# Side-chain changes in a nanobody designed against a bacterial nucleotidyltransferase domain protein

Target, a bacterial nucleotidyltransferase domain protein: MTSQPRIPIDHAALAALCRRWHIAELSLFGSVLRDDFGPDSDVDVLIRFEPGRTPGWEIVDLGDELSALFGGRRVDIVNPRYLDKRLRERVLGSAVVQYEGSHAA

Starting nanobody (the binder, numbered sequentially along the chain): QVQLVESVGGLVQPGDSLRLSCAASGPSIDNYVFAWFRQVPGKEREFVSHISVSGYGQYADSVEGRFTISRDSAKRTVYLQMNTLAPEDTAAYYCAAVNMARHVTRDEEGRISWGQGTLVTVSS

Predicted complex (target, then binder):
Amino acid sequence: MTSQPRIPIDHAALAALCRRWHIAELSLFGSVLRDDFGPDSDVDVLIRFEPGRTPGWEIVDLGDELSALFGGRRVDIVNPRYLDKRLRERVLGSAVVQYEGSHAA
Amino acid sequence: QVQLVESVGGLVQPGDSLRLSCAASGPSIDNYVFAWFRQVPGKEREFVSHISVSGYGQYADSVEGRFTISRDSAKRTVYLQMNTLAPEDTAAYYCAAVNMARHVTRDEEGRISWGQGTLVTVSS
């Protein structure tokens, strides 16, 4: 049905990380979902933050934490809010959700 | 270590637009996140925007919807398009680059590079 990530994912650790960073939804997209994913490939991550919780420069620290979780690979963080319209449709259409937070009241 | 040089800023009127550029020289910039910061005298530097390695931008709440960050890999240049400028946007604007290569630690010399800054003044 859908592409599967080409890396092992500790979903419990990922969920804990997402809660600490106030992430509403985290998805993978790009080469990590394809057969051409290789040892030097980056991990492209689509992140939607809870309203009012988007980090500023601290996003570098988030990237470092995600990198550690994904075997030390470089992680490229993308906020879907700021994707250009044409690219947004392609990226969102291919992304695979790895974490979705509870919608608390 | 990347060397960063910002374009000349300017004096503008409220509501005007201004585009800053930041030329990067030195080793390959493919592994770098780029950012813009600003500083009002007497205050700490404030985050404005950053652009990911793949070219996706993010913004501080104070500039969202008005500012756009972009990069041109062929020209090795990062841009900040500033629209609807207001007097509170008056500041020295700094370009910054962060090396995101796999084994570079936060403590590594040269992980963060800064430009010398450029003044933007929005008349009141």

All structures and binding outcomes described here were predicted by a model, and none was measured.

## CDR1 and CDR2 at the target's helix and strands

The binder change V33I, in CDR1, scored above the starting sequence and became the working design. Valine had made no stable contact, whereas isoleucine, one carbon larger, just reached V60 on a target helix. Binder R102 also gained a hydrogen bond to the backbone of target P39. A slightly fuller hydrophobic fit against the helix may explain the gain.

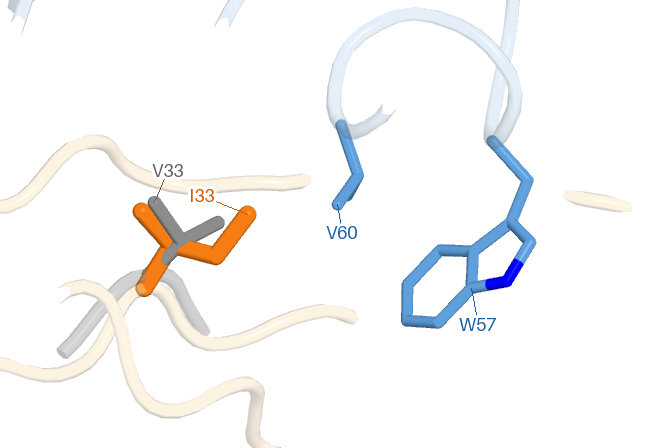
Binder change V33I near target W57 and V60, with the old side chain in gray, the new one in orange and target residues in blue. Each close-up shows one of several predicted models, with close polar atoms joined by dashes; the discussion ignores those that don't recur across predictions.

With S54K in CDR2, the mutant scored above the working design and replaced it. The serine had hydrogen-bonded to target D76. Lysine lay against both D44 and D76 and formed a salt bridge with D44. These aspartates make an acidic patch on the target's strands, which probably suited a long, positively charged side chain.

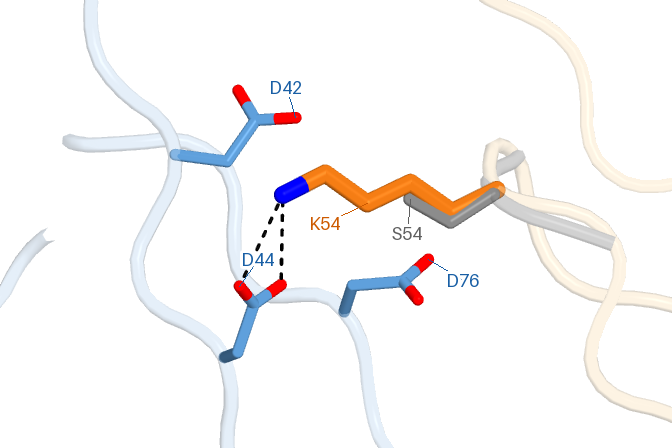
Binder change S54K with target D42, D44 and D76.

## CDR3 and the aromatic residues of CDR2

A mutant combining V98L, R102H and R106N in CDR3 scored far below the working design and was discarded. Binder V98 had rested on target W57, R102 had hydrogen-bonded to the backbone of P39 and G72, and R106 had formed a salt bridge with D61. The mutant could not be placed on the target with confidence, so its contacts were unknown and no single change could be blamed.

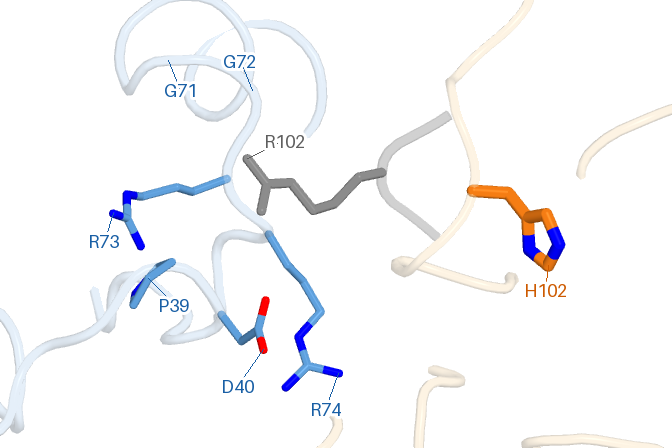
Binder change R102H with target P39, D40 and G71 to R74.

Y59F in CDR2 scored level with the working design and was not kept. Phenylalanine preserved both the packing against target Y82 and the hydrogen bond to it. That bond came from the binder's backbone, so the tyrosine hydroxyl appeared dispensable.

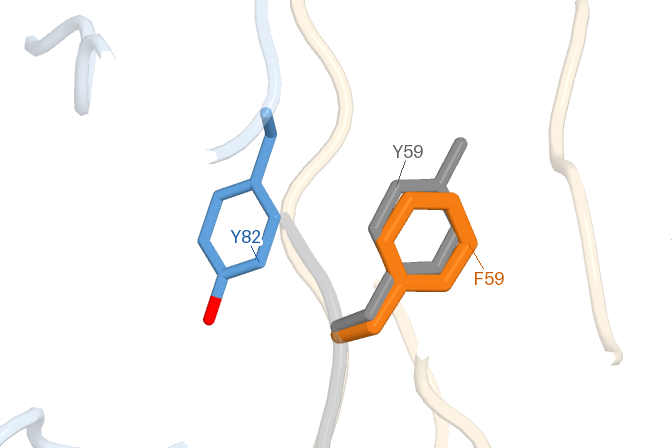
Binder change Y59F with target Y82.

The CDR2 change Y56R scored far below the working design, and tyrosine was retained. Its ring had lain against target V78 and L83. Arginine contacted F29 and V78 and formed salt bridges with D44 and D76, but lost L83. Binder K54 also stopped packing against D44, and R102 against R73. The new charge pairs apparently could not replace a ring on this hydrophobic surface, and the arginine may have competed with K54.

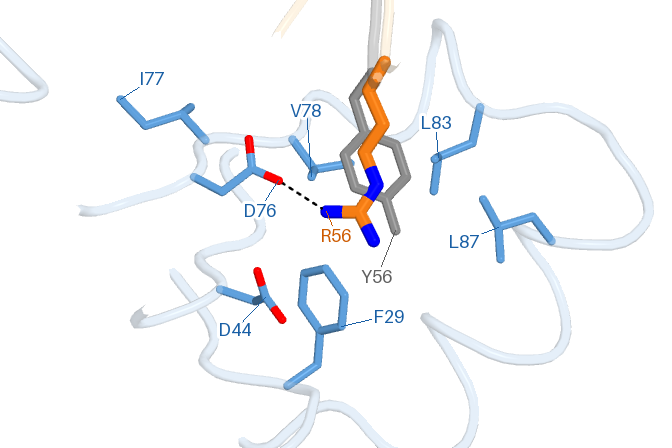
Binder change Y56R with target F29, D44, D76, V78 and L83.

R106S in CDR3 scored on a par with the working design and was not adopted. The arginine had packed against target D61 and formed a salt bridge with it, while serine made no lasting contact. This charge pair therefore seemed to add little to predicted binding, as is common when water competes for exposed charges.

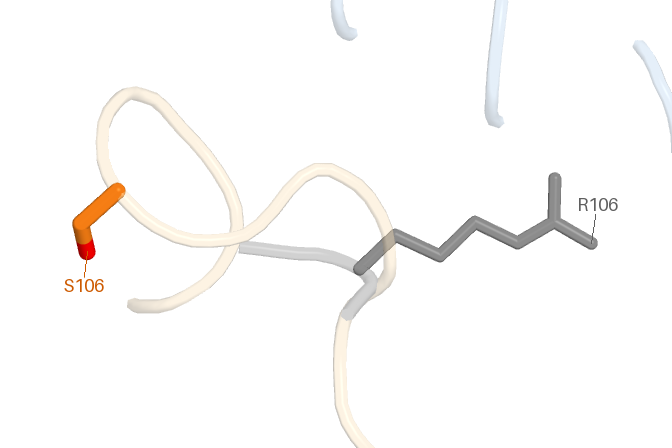
Binder change R106S, with the old binder laid onto the new pose and no target residue close enough to draw.

Together, S52A and Y56R in CDR2 and R111N in CDR3 scored far below the working design and were dropped. The binder took a different pose, in which none of the new residues held a stable contact. Gone were the S52 hydrogen bond to target D76, the Y56 packing on V78 and L83, and the R111 salt bridge with D64. Since Y56R had been very costly alone, the effects of the other two changes remained unclear.

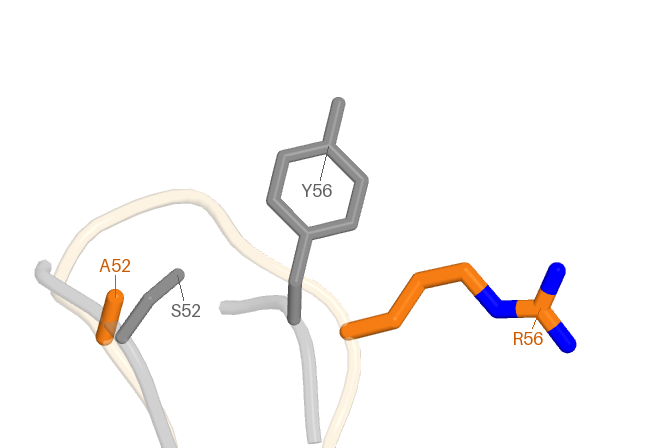
Binder changes Y56R and S52A, with the old binder laid onto the new pose and no target residue close enough to draw.

## CDR2 and CDR3 around target R74 and the W57 helix

The pair V53L in CDR2 and E108R in CDR3 scored above the working design, and both changes were carried forward. Leucine kept valine's packing on target R74 and its backbone hydrogen bond to D76, and added packing against D76. Binder E108 had made no steady contact, but arginine lay along target W57, V60 and D61 and formed a salt bridge with D61. A positive charge plausibly suited this acidic helix better than a negative one, although neither change was tested alone.

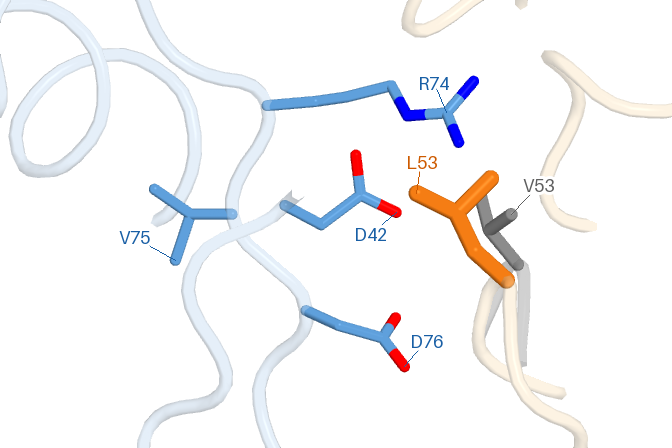
Binder change V53L with target D42, R74, V75 and D76.

For Y56F in CDR2 with M100Q in CDR3, the score was about that of the working design, which stayed in place. Phenylalanine covered target V78, L83 and L87 as tyrosine had. Methionine had packed on target R74, whereas glutamine only grazed V60, D64 and R74. Either both changes were tolerated or their effects offset each other.

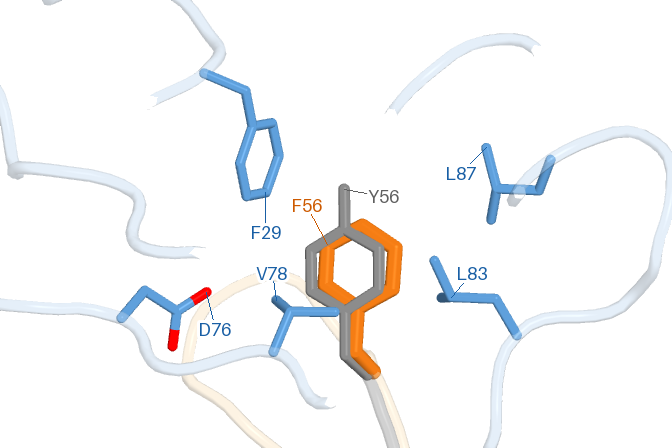
Binder change Y56F with target F29, D76, V78, L83 and L87.

A101S in CDR3 scored neither above nor below the working design and was set aside. Neither alanine nor serine made a persistent contact with the target, so the added hydroxyl had no evident partner there.

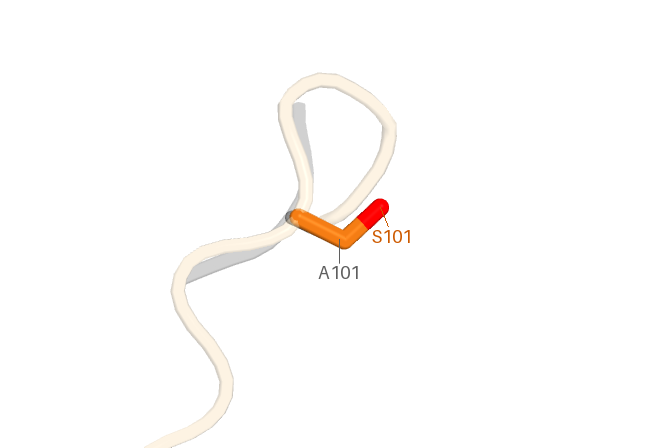
Binder change A101S, with no target residue close enough to draw.

Q58G in CDR2, combined with V98A and M100Q in CDR3, scored above the working design, and this mutant took its place. Binder Q58 had hydrogen-bonded to the backbone of target I77 and packed on Y82, while glycine only brushed Y82. A98 stayed against target W57, as valine had. Q100 again traded methionine's packing on R74 for light contact with V60, D64 and R74. These contacts did not explain the gain. Smaller side chains may have let the loops settle more easily, but no change could be credited individually.

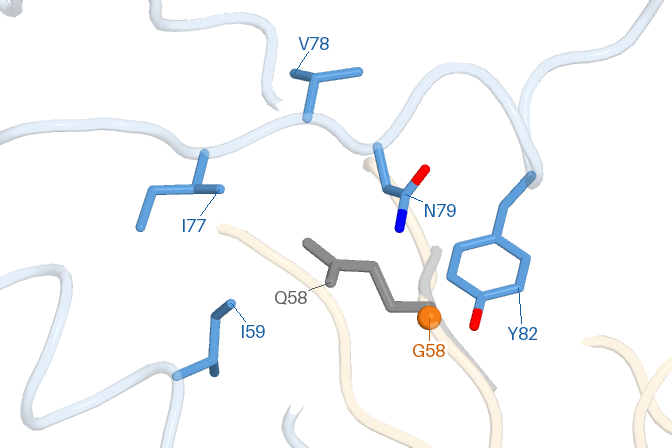
Binder change Q58G with target I59, I77, V78, N79 and Y82.

## The hydrophobic patch at target V78 and the neighboring aspartates

A mutant carrying Y56F in CDR2 with N99D and R106G in CDR3 scored below the working design and was rejected. Phenylalanine kept the ring contacts with target V78 and L83. Binder positions 99 and 106 had no stable contact before or after, R106 having by then lost its link to target D61. The contacts offered no explanation, though both CDR3 changes made the binder more negative against a target with several acidic interface residues.

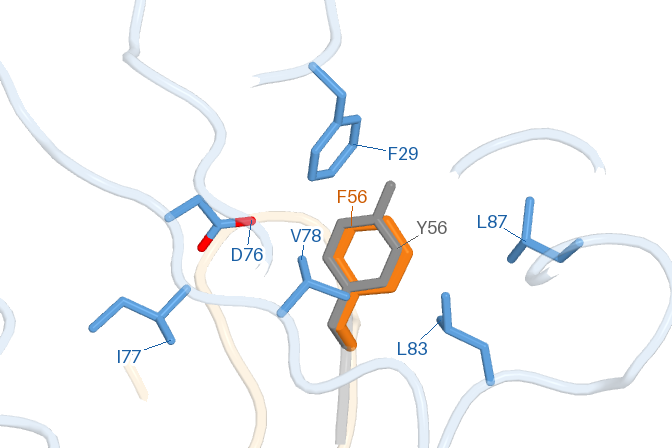
Binder change Y56F with target F29, D76, V78, L83 and L87.

D30S in CDR1, together with Y56F and N99D, scored below the working design and was not retained. Binder D30 had lightly touched target R74, and serine lost that contact. F56 still lay on V78 and L83, and position 99 remained without a partner. Elsewhere, binder E64 gained packing on target R81, and R102 formed a salt bridge with D42 but came near the like-charged R74. That repulsion may have contributed, but the cause was not isolated.

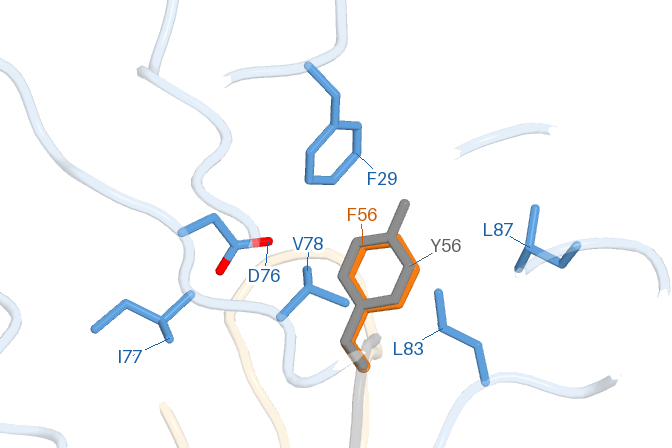
Binder change Y56F with target F29, I77, V78, L83 and L87.

K54A in CDR2 scored far below the working design, so lysine stayed. Alanine preserved the backbone hydrogen bond to target D76 but lost the packing on D44 and D76 and the salt bridge with D44. Binder F47 and H50 also came off target W57, and new contacts from binder Y56, A96 and R108 did not compensate. As lysine had also scored above serine, its reach and charge appeared to anchor CDR2 at the acidic patch.

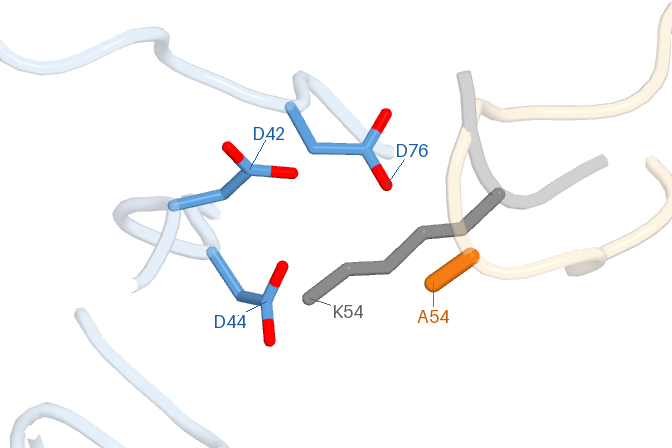
Binder change K54A with target D42, D44 and D76.

Introducing L53Y, Y56W and G58Y into CDR2 gave a mutant that scored far below the working design and was discarded. Its contacts were nevertheless broader. Y53 added packing on target D76, and W56 extended to F29 and L87 and hydrogen-bonded to D76. Where glycine had only brushed Y82, Y58 lay against target F49, T54, I59, N79 and Y82. The combined bulk may have strained the loop or displaced it from its preferred fit.

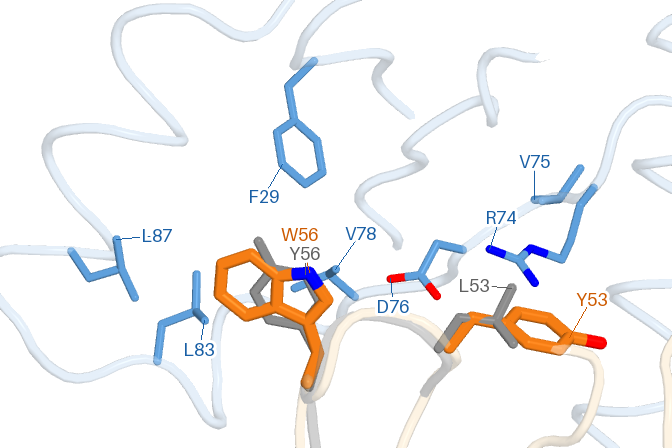
Binder changes Y56W and L53Y with target F29, R74, D76, V78, L83 and L87.

## CDR3 and the CDR2 contacts near target D76

A101L in CDR3 scored much the same as the working design and was not carried forward. Leucine packed against target R74, which alanine had only grazed. Binder K54 also gained contact with target D42, and Q100 a hydrogen bond to the V75 backbone. With serine likewise neutral, position 101 seemed tolerant, and added contact there brought no predicted benefit.

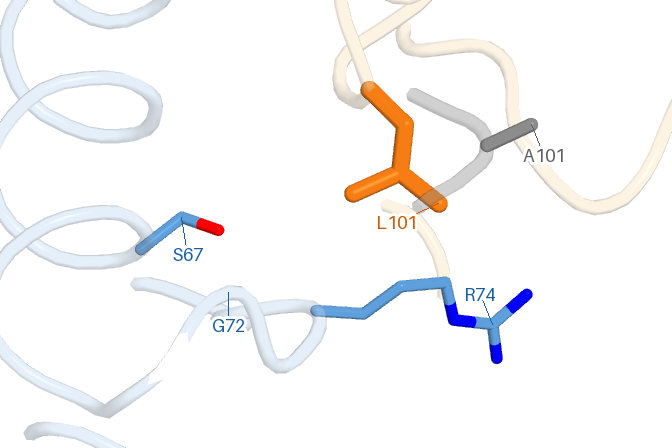
Binder change A101L with target S67, G72 and R74.

The CDR3 change G110E scored far below the working design, and glycine was kept. Neither residue made a stable contact with the target, and the only gain elsewhere, binder Y56 on target L87, did not account for the drop. Glycine may have allowed a backbone shape that positioned binder R108 and R111. Alternatively, the added negative charge may have been unfavorable in a loop facing target D61 and D64.

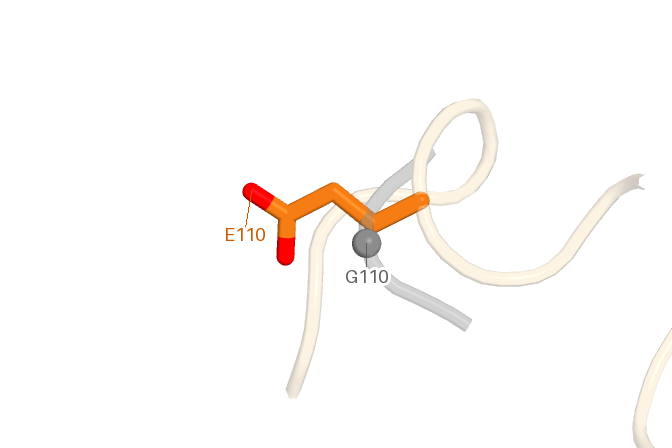
Binder change G110E, with no target residue close enough to draw.

With S52T in CDR2, the mutant scored far below the working design and was dropped. Serine had hydrogen-bonded to target D76, whereas threonine made only glancing contact with D76 and I77. Binder F47 and H50 lost their packing on target W57, although A96 gained some, and Y59 lost its backbone hydrogen bond to Y82. The extra methyl group probably kept the hydroxyl from its partner and shifted the binder.

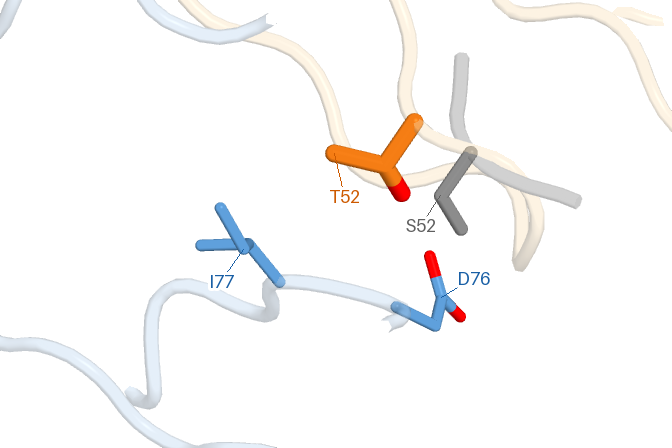
Binder change S52T with target D76 and I77.

Y56F in CDR2 paired with R106G in CDR3 scored below the working design and was not adopted. Phenylalanine retained target V78 and L83 and added L87, position 106 made no steady contact with either residue, and binder H103 gained packing on target G72. The contacts did not explain the decline. Y56F was common to this and the other lower-scoring F56 mutants, which suggested a role for the hydroxyl. However, it was never tested alone and had been neutral alongside M100Q.

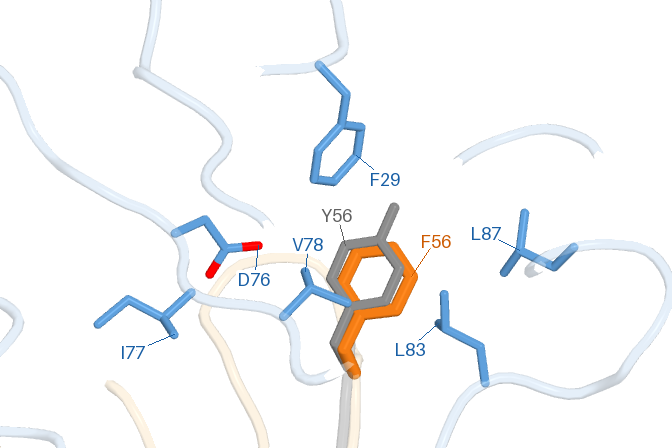
Binder change Y56F with target F29, D76, V78, L83 and L87.

## The resulting interface

The best design carried V33I, V53L, S54K, Q58G, V98A, M100Q and E108R. It scored far above the starting nanobody, and its interface was predicted with moderate confidence.

Sequence of this design: QVQLVESVGGLVQPGDSLRLSCAASGPSIDNYIFAWFRQVPGKEREFVSHISLKGYGGYADSVEGRFTISRDSAKRTVYLQMNTLAPEDTAAYYCAAANQARHVTRDREGRISWGQGTLVTVSS

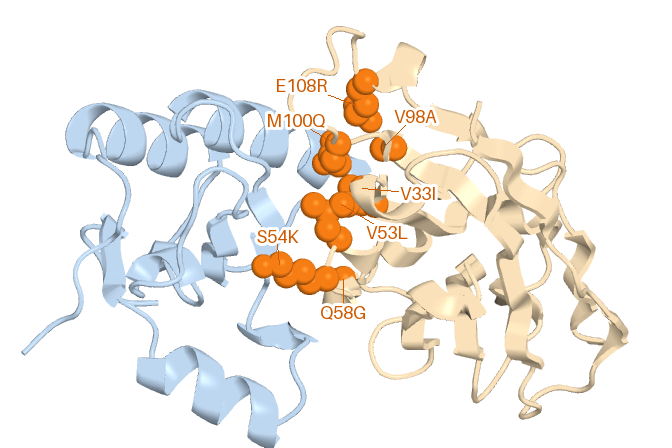
The whole final complex, with the target in pale blue, the binder in pale orange and side chains that differ from the start as orange spheres.

The predictions favored a CDR2 closely matched to the target's strands. The clearest preferences were a small hydrogen-bonding serine at binder position 52 for target D76, a long, positive lysine at 54 for D44, and an aromatic ring at 56 for V78 and L83, with tyrosine the safest choice. Binder L53 added packing on target R74, and either tyrosine or phenylalanine served at position 59 against Y82.

On the target's helix, the favored design surrounded W57 with binder I33, A35, F37, F47, H50 and A98, and paired binder R108 and R111 with target D61 and D64. Binder R102 held the backbone of the target's G71–G72 loop, while framework D61 and E64 of the binder paired with target R81. Most of these contacts were not tested individually. Binder position 101 accepted both small and larger residues, and 106 tolerated serine when tested.

The predictions disfavored threonine at binder position 52, alanine at 54, arginine at 56, glutamate in place of G110, and several bulky aromatics added to CDR2 at once. Extra contacts and salt bridges did not by themselves improve predicted binding, which appeared to depend more on keeping CDR2 seated at target D44 and D76 and the hydrophobic residues packed around W57.